# Reading a Binder Interface: A Minibinder Against a 4'-Phosphopantetheinyl Transferase Family Protein

The target is a 4'-phosphopantetheinyl transferase family protein from Nonomuraea sp. MG754425.

Target sequence: GPPLHTSTSHSADRVTVALTTDGPIGIDVEAVPDEPVDGMARCALTARERALLEKIPPEERYEAFAKLWVRKEAALKATGLGLRISPLKVEVSGPDEPPALLGWPLDIPPENVRFQPLSPGPGYVATVATITDRPIEAVEFHVPAVGSHFADASLTTAA

Starting binder, the first current lead: MRVVVPFMSDLLELARRLFGERSEAEYRAVLAARDENSGPYGELLAEAKRVGREALDELRRRRQ

Backbone model:
């Protein structure tokens, strides 16, 4: 069959894969931070993005930061190049706006990066990004249902 | 352009299905290993890809 394009991500106890036969794809999932995001924002957000974050009520900034972060990471992953570009060089839309890439130092026009926000469950944010001039349709599902917490057993390294 | 996104929403539950009952520490070791090509994390990713491929194939059949 046609070649399969994939992108993977995990955060805390979520693992996900985005799959398509139709072109380049990137995905990112992140647990919403449970600590103040000021330090991470200085390291990861542009001045414009930090200013937009400051307009968000303080208690909502945790999720807002994560939304901006997953957009940057998914877009960079969609390039498929394994690039180590600082997220400070990637400009995305604000946390209350539809996700969009506004600028980056790559030759791909930002408008050709398209996002679809995902629903990874409470306490997480996620998005998929594609490089395309066509609309995307993301079909998401959960495998398997959430189970019980771990038993008392000690750590055992798998072979 | 169609994209399929399986979420393995609980590493404990998925790992239990693949490897039997394990502790939280064992599942944390899966996350720390981060080896996409082997070991428990690699097997979890392979299962997600298998399920995702089946879903893509089903969606293609429904469009015919």
């Amino acid at each position: 069959g046609p070649p399969l394009h994939t992108s993977t991500s995990h955060s805390a106890d979520r693992v996900t894969v985005a799959l398509t036969t139709d072109g380049p794809i990137g995905i990112d999932v992140e647990a919403v931070p449970d600590e103040p995001v000021d330090g991470m924002a200085r390291c990861a957000l542009t001045a414009r993005e930090r200013a937009l974050l400051e307009k968000i009520p303080p208690e909502e900034r945790y999720e807002a930061f994560a939304k901006l972060w997953v957009r940057k990471e998914a877009a960079l992953k969609a390039t498929g190049l394994g690039l180590r570009i600082s997220p400070l060089k990637v400009e995305v839309s604000g946390p209350d706006e539809p996700p969009a890439l506004l600028g980056w130092p790559l030759d791909i026009p930002p408008e050709n990066v398209r996002f679809q926000p995902l629903s990874p469950g409470p306490g997480y944010v996620a998005t998929v990004a594609t490089i395309t001039d066509r609309p995307i349709e993301a079909v998401e599902f959960h495998v398997p249902a959430v189970g019980s917490h771990f038993a008392d057993a000690s750590l055992t390294t798998a072979a | 352009m169609r994209v399929v996104v399986p979420f393995m929403s609980d590493l404990l539950e998925l790992a239990r299905r693949l490897f039997g009952e394990r502790s939280e520490a064992e599942y944390r070791a899966v996350l720390a290993a981060r080896d996409e090509n082997s070991g428990p994390y690699g097997e979890l990713l392979a299962e997600a890809k298998r399920v995702g491929r089946e879903a893509l194939d089903e969606l293609r059949r429904r469009r015919q």

Every structure here is a computed model, and whether a replacement helps, hurts or leaves binding alone was also judged by computation, not by experiment.

## Strand 1 and helix 3

Problem: The binder's Val3 and Met8 lie on strand 1, and its Leu59 on helix 3. What happens with V3I + M8T + L59F?

Solution: The trio is predicted to bind worse, so the current lead stays. In the lead, Val3 packs on target Ile25, Met8 on target Val15 and Val143, and Leu59 on target Val139. The variant's model is too uncertain to show new contacts. Thr is smaller and more polar than Met, which may suit those two valines poorly.

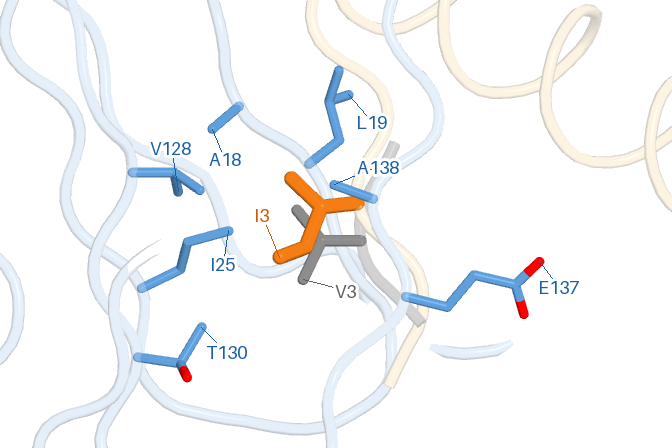
V3I near target Ile25, Glu137 and Ala138, with the old side chain gray, the new one orange and the target's residues blue. Here and below, any dashes link polar atoms that lie close in one sampled model; the text counts only contacts that most of the models share.

Problem: Now take R16L on helix 1, E26N on helix 2, and Y41Q + A55T on helix 3. Does the set help?

Solution: Predicted binding is reduced, and none of the four is kept. Arg16 and Glu26 have no steady target contact in the lead. Tyr41 hydrogen-bonds to target His10 and packs on it and Val15, while Ala55 packs on target Phe141. The new contacts can't be read reliably. One plausible cost is the aromatic ring that Gln41 lacks.

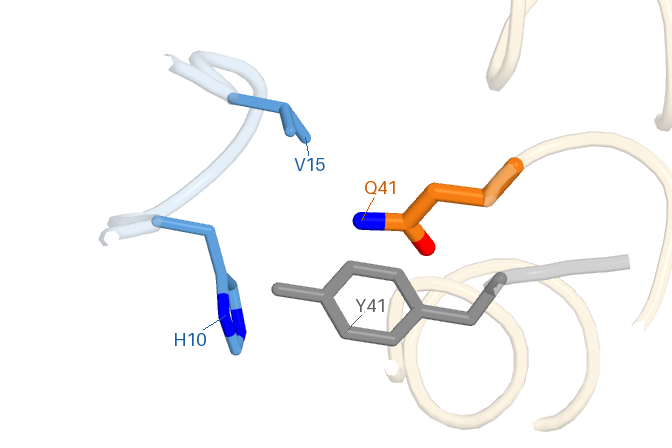
Y41Q beside target His10 and Val15, with the variant laid onto the earlier design's pose.

Problem: Strand 1 and helix 3 come up again, with the loop between helices 2 and 3: M8Q + E36Q + L59Y. Better or worse?

Solution: This round is also predicted to be harmful, and the lead is unchanged. Met8 gives up its place against target Val15 and Val143, Glu36 its hydrogen bond to target Thr8, and Leu59 its packing on target Val139. What replaces them is unclear in the model. Polar Gln is probably a poor match for the two valines, as Thr may have been.

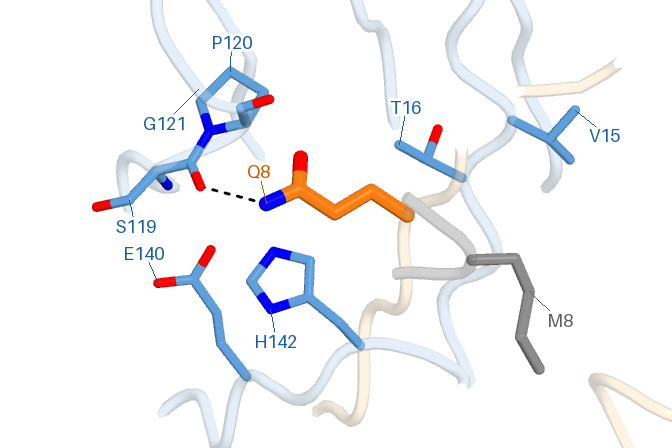
M8Q near target Val15, Glu140 and His142.

## The binder's first residues and the helices behind them

Problem: Three replacements fall on strand 1 and one on helix 1: M1G + R2V + P6I + L18I. What do they do together?

Solution: The combination is predicted to bind much better and becomes the current lead. Gly1 drops Met1's side-chain packing but keeps its backbone pairing with target Pro135 and Glu137. Val2 keeps a backbone hydrogen bond to target Thr20, and residue 6 keeps its backbone bonds to target Thr16 and Val17. Ile18 newly packs on target Phe150, a greasy contact that may contribute. The contacts don't show how the gain divides among the four.

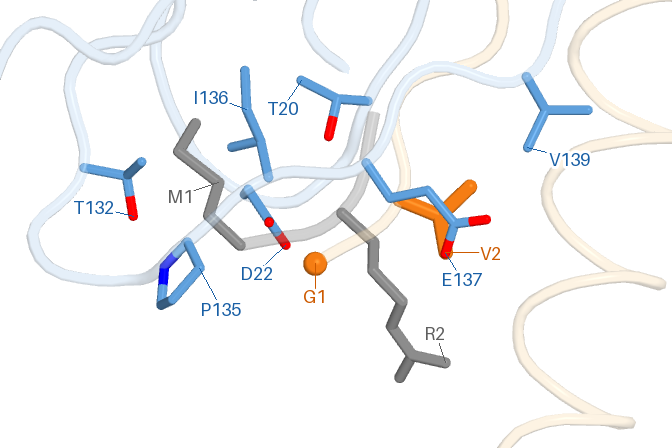
M1G and R2V near target Thr20, Asp22, Pro135 and Glu137.

Problem: Next come D10Y, in the loop after strand 1, and L45G + L56D on helix 3. Can the new lead absorb them?

Solution: No: the variant is predicted to bind much worse, and all three are dropped. In the lead, Leu56 packs on target Leu19 and Thr20, and Leu45 only grazes target Val15 and Val17. Asp10 sits near target Asp13, so removing its like charge might have looked attractive. No dependable new contacts appear. A charged Asp56 facing Leu19 is a likely liability.

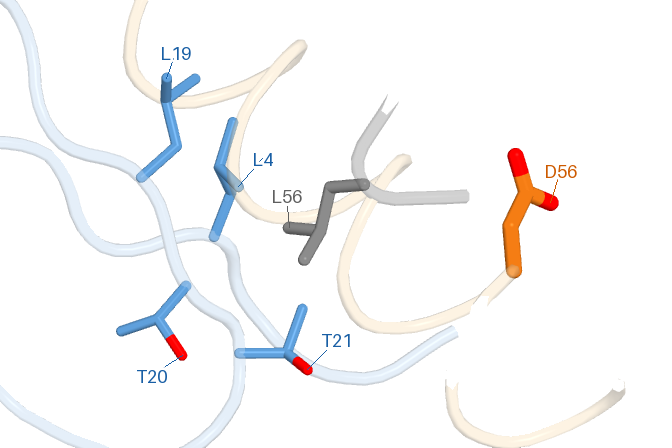
L56D near target Leu19, Thr20 and Thr21, with the variant laid onto the earlier design's pose.

Problem: V5Y alters the middle of strand 1, R17D helix 1, and L56N helix 3. What is the forecast?

Solution: Predicted binding is strongly reduced, and the lead stands. Val5 packs on target Ile27 and Leu118 while its backbone pairs with target Val139 and Phe141. Arg17's side chain hydrogen-bonds to the backbone of target Ser148, and Leu56 packs on target Leu19 and Thr20. The replacements' own contacts are unresolved. Tyr is much bulkier than Val, so it may not fit at position 5.

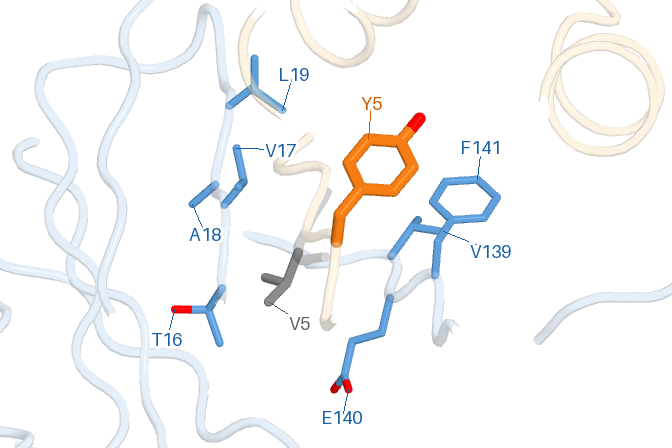
V5Y near target Val17, Leu19, Val139 and Phe141.

Problem: Are gentler changes at two of those positions tolerated? The set is V5I on strand 1, with L45N + L56V on helix 3.

Solution: These too are predicted to be very harmful, and nothing is carried forward. The lead's contacts at stake are Val5 on target Ile27 and Leu118, Leu56 on target Leu19 and Thr20, and Leu45's light touch on target Val15 and Val17. The variant's pose is too unsure to compare. Even one extra carbon at position 5 may be too much, though the round doesn't isolate it.

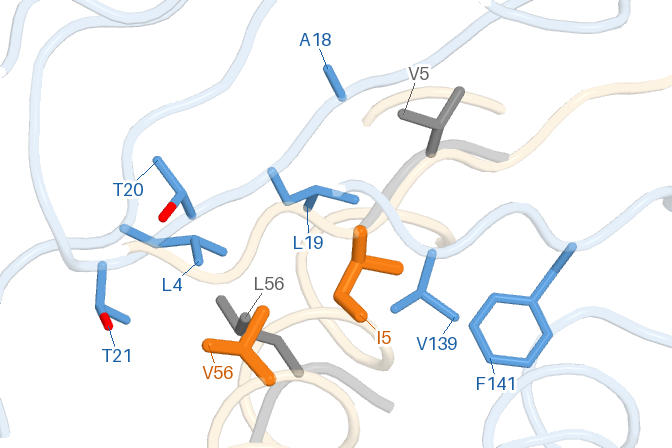
V5I and L56V near target Leu19, Thr20, Val139 and Phe141.

## Helices 1 to 3 and the target's His10 and Phe150

Problem: One replacement falls on each helix: F19D, Y27L and E47A. Does the current lead gain from them?

Solution: Together they are predicted to be helpful, and all three join the lead. Yet positions 19 and 27 show no steady target contact before or after, and Ala47 only brushes target Phe150 and Leu155 where Glu47 had packed on Phe150. These contacts don't explain the improvement.

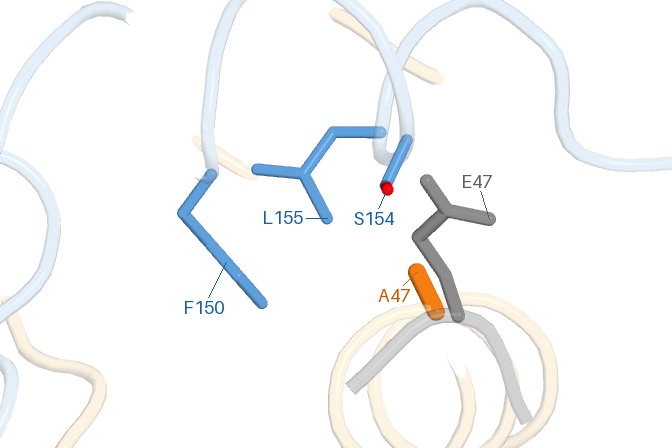
E47A near target Phe150, Ser154 and Leu155.

Problem: V3M returns to strand 1, joined by Y41H + L45K on helix 3. How does the lead respond?

Solution: It is predicted to bind much worse with these changes, so they are left out. Val3 had packed on target Thr20, Ile25 and Ile136 and paired with target Glu137 and Val139. Met3 instead packs on Glu137, with backbone bonds to Thr20 and Asp22, and Gly1 loses its strand pairing as the pose shifts. His41 still packs on target His10, and Lys45 packs on target Thr8. The longer Met may fit poorly where Val sat.

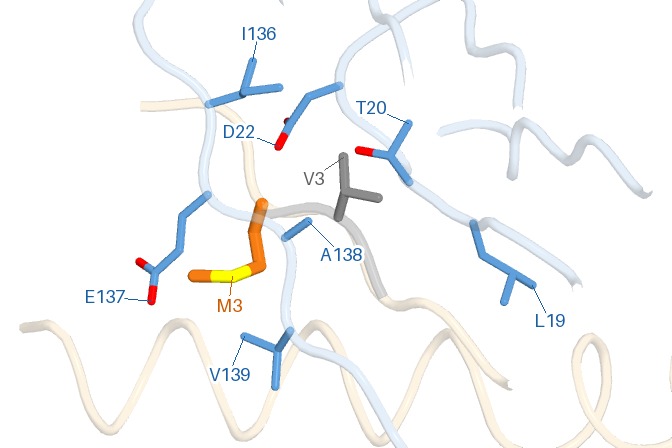
V3M near target Thr20, Asp22, Ile136 and Glu137.

Problem: All three replacements now lie on helix 3: Y41F + E43N + L56F. Which way does the prediction move?

Solution: Hardly at all: the set is predicted to be harmless, and the lead is kept as it was. Phe41 loses the hydrogen bond to target His10 but still packs on it and Val15. Phe56 packs on target Leu4, Thr20 and Thr21, where Leu56 packed on Leu19 and Thr20. Position 43 has no steady contact either way. Keeping greasy or aromatic groups at 41 and 56 may be why little changes.

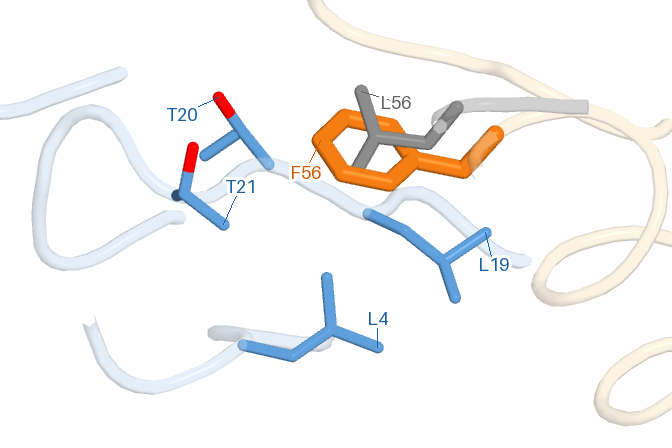
L56F near target Leu4, Leu19, Thr20 and Thr21.

## The binder's two ends and helix 2

Problem: V2D sits on strand 1, L11Y in the loop after it, and R50L + A55Y on helix 3. Is this a good exchange?

Solution: Predicted binding is reduced, and the lead doesn't change. Tyr11 still packs on target Asp13 and Val15, Tyr55 still packs on target Phe141, and position 50 touches nothing steadily. The clearest change is Asp2, which keeps a backbone bond to target Thr20 but loses the one to Asp22 and lies close to target Glu137. Repulsion between like charges is a reasonable suspect.

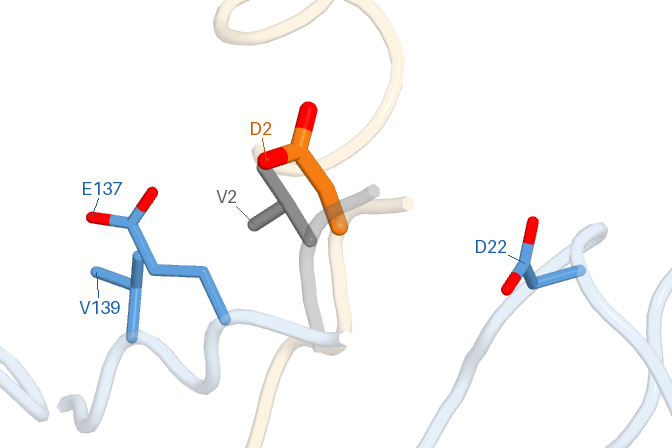
V2D near target Asp22, Glu137 and Val139.

Problem: E21S lies in the loop before helix 2, E24L on helix 2, and R63L near the end of helix 3. Should they be adopted?

Solution: Yes: the trio is predicted to bind better and becomes the current lead. Arg63 gives up a salt bridge with target Glu137, while Leu63 packs on target Pro2 and Thr21. Ser21 and Leu24 lightly touch target Leu4, where their predecessors had no steady contact. The pose shifts, and Arg62 now forms a salt bridge with Glu137. New greasy contact at positions 24 and 63 may help, but the round doesn't separate the three.

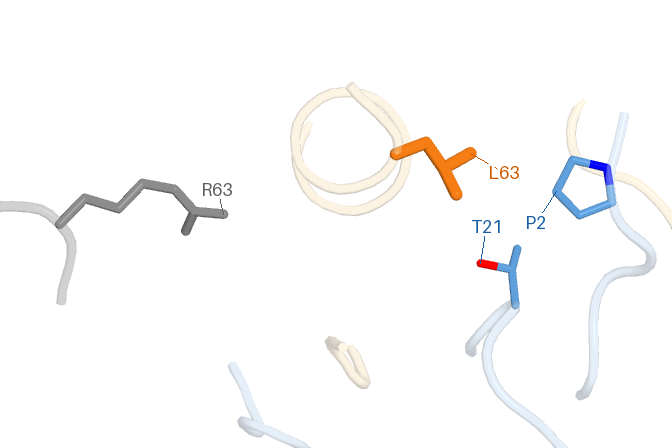
R63L near target Pro2 and Thr21, with the old binder laid onto the new pose.

## Strand 1, the helix 2 loop and the end of helix 3

Problem: V4T + S9A are on strand 1, D19A is on helix 1, and S23D is in the loop before helix 2. What becomes of the lead?

Solution: The variant is predicted to bind much worse, and the lead is retained. There, Val4 packs on target Leu19 and Phe141, Ser9 packs on target Phe150, and Ser23 barely meets target Leu4. Asp19 now hydrogen-bonds to target Thr6 and to the backbone of target Ser7. The variant's contacts are uncertain, but Ala19 has no polar side chain to replace those bonds, a probable loss.

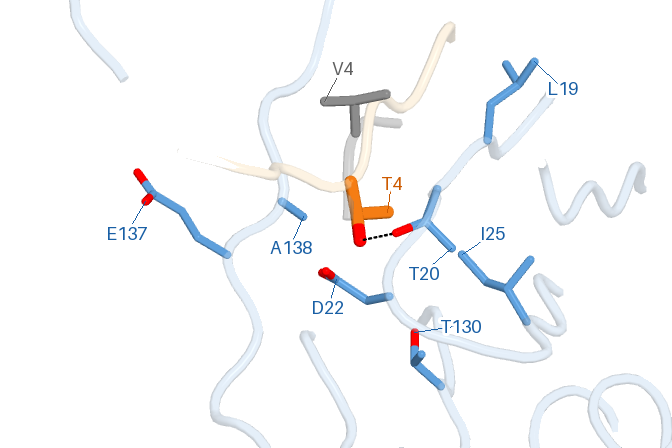
V4T near target Leu19, Thr20, Ile25 and Ala138.

Problem: Strand 1 receives V5F + F7I, the following loop D10F, and helix 3 E54V. Does the arrangement hold?

Solution: It doesn't; predicted binding is far lower, and the pose is different. Phe7 had packed on six target residues, including Leu118, Pro120 and His142, whereas Ile7 keeps only a backbone pairing, now with target Val17. Phe5 pairs with target Leu19 instead of Val139 and Phe141. Phe10 packs on target Asp13 and Arg14, and Val54 loses Glu54's contact with Phe141. Swapping the sizes at 5 and 7 may disturb the strand's fit. The lead remains.

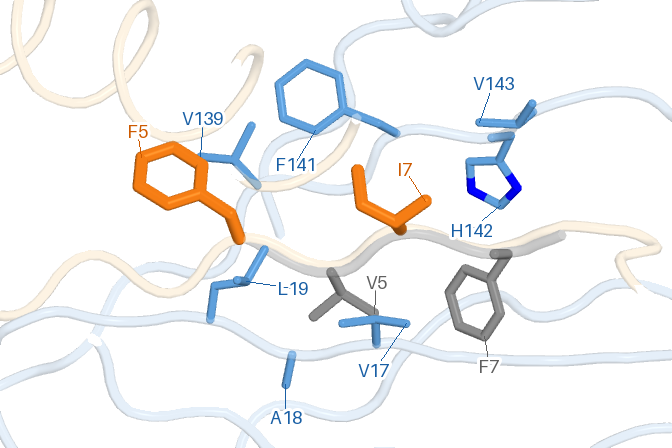
F7I and V5F near target Val17, Leu19, Val139 and Phe141.

Problem: I6P on strand 1, D19F on helix 1 and L63R on helix 3 each restore the starting design's residue. Is the reversal costly?

Solution: It is predicted to be very harmful, so the lead keeps Ile6, Asp19 and Leu63. Asp19's bonds to target Thr6 and Ser7 and Leu63's packing on target Pro2 and Thr21 are at stake, and the variant's pose can't be trusted to show substitutes. Phe19 can't make Asp19's side-chain hydrogen bonds, which may matter. Pro6 is harder to blame, since it made the same backbone bonds in the starting model.

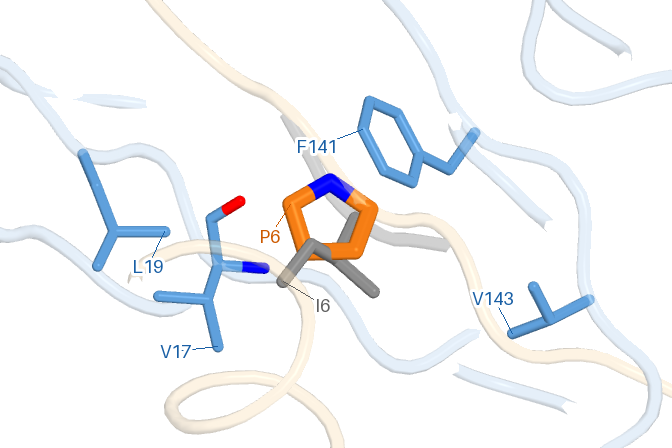
I6P near target Val17, Leu19, Phe141 and Val143.

Problem: Two tyrosines and a tryptophan come in: V4Y on strand 1, R22W in the loop before helix 2, and R62Y on helix 3. Do the larger rings help?

Solution: With them the design is predicted to bind much worse, and the lead is unchanged. Val4 packs on target Leu19 and Phe141, Arg22 pairs through its backbone with target Leu4, and Arg62 holds a salt bridge with target Glu137. New contacts are not clear. Tyr62 has no positive charge to offer Glu137, a likely part of the cost.

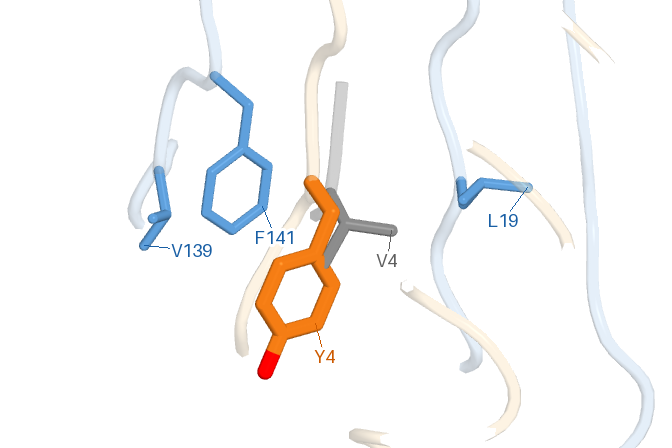
V4Y near target Leu19, Val139 and Phe141.

Problem: V3M appears again on strand 1, this time with R22G in the loop and E43M on helix 3. Does new company change the result?

Solution: The outcome is again a large predicted loss, and the lead stays put. Val3 packs on target Thr20, Ile25, Val128 and Ile136, Arg22's backbone pairs with target Leu4, and Glu43 packs on target Val146. The variant gives no reliable contacts. Met's greater length remains a plausible problem at position 3.

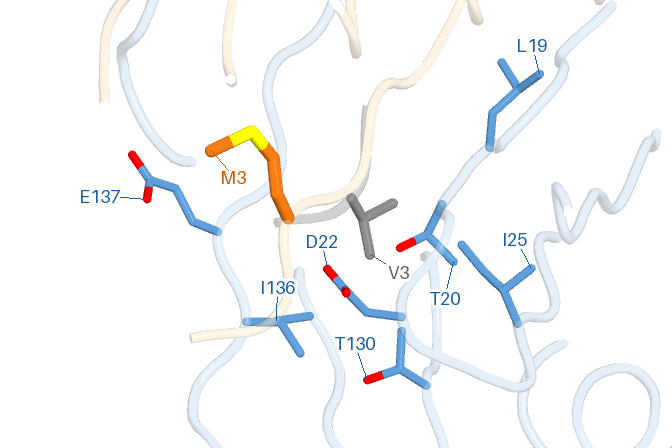
V3M near target Thr20, Ile25, Ile136 and Glu137.

Problem: S21D changes the loop before helix 2, and P40I + L63T change helix 3. Are they acceptable?

Solution: They are predicted to be strongly harmful, and none is adopted. All three new residues lack steady target contact. Ser21 and Pro40 had made only light ones, but Leu63 had packed on target Pro2 and Thr21. The pose also shifts, and Val4 loses its packing on target Leu19. Thr63 is smaller and more polar than Leu, perhaps too much so to hold that contact.

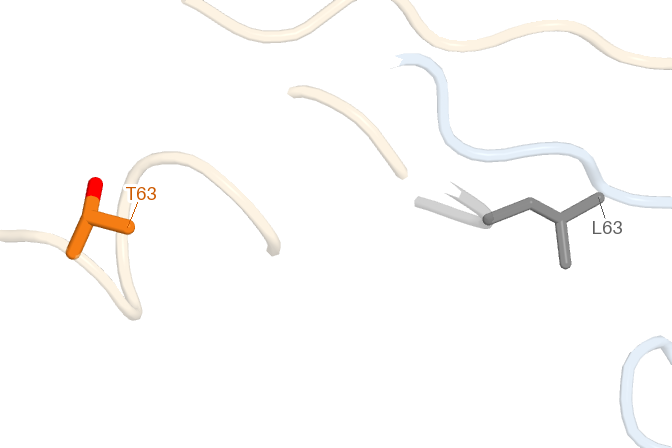
L63T with the old binder laid onto the new pose, where no target residue is close enough to be drawn.

## The complete interface

The overall best design is the lead from the E21S + E24L + R63L round, predicted to bind much better than the starting design.

Final binder sequence: GVVVVIFMSDLLELARRIDGSRSLAELRAVLAARDENSGPYGELLAAAKRVGREALDELRRRLQ

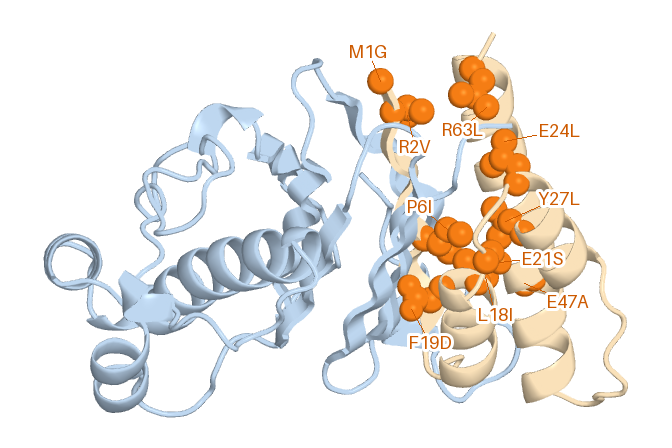
The whole final complex, with the target pale blue, the binder pale orange and the side chains that differ from the start as orange spheres.

## What this target wants from a binder

The predictions favor a binder whose strand 1 pairs with target residues 15 to 19 on one side and 135 to 143 on the other. Compact Val suits positions 3, 4 and 5: Ile and Met at 3, Thr and Tyr at 4, and Ile, Tyr and Phe at 5 all appear in losing rounds. Large, greasy Phe7 and Met8 also look worth keeping. At position 2, avoid a negative charge near target Glu137.

On the helices, Asp19 suits target Thr6 and Ser7, and Arg62 suits Glu137. Position 41 seems to want a Tyr or Phe ring beside His10, and position 56 a Leu or Phe near Thr20, not Asp or Asn. Leu63 is favored against Pro2 and Thr21 over Arg or Thr.

These lessons keep their doubt: no replacement was tested alone, so each position's share is inferred. Binding itself remains a prediction.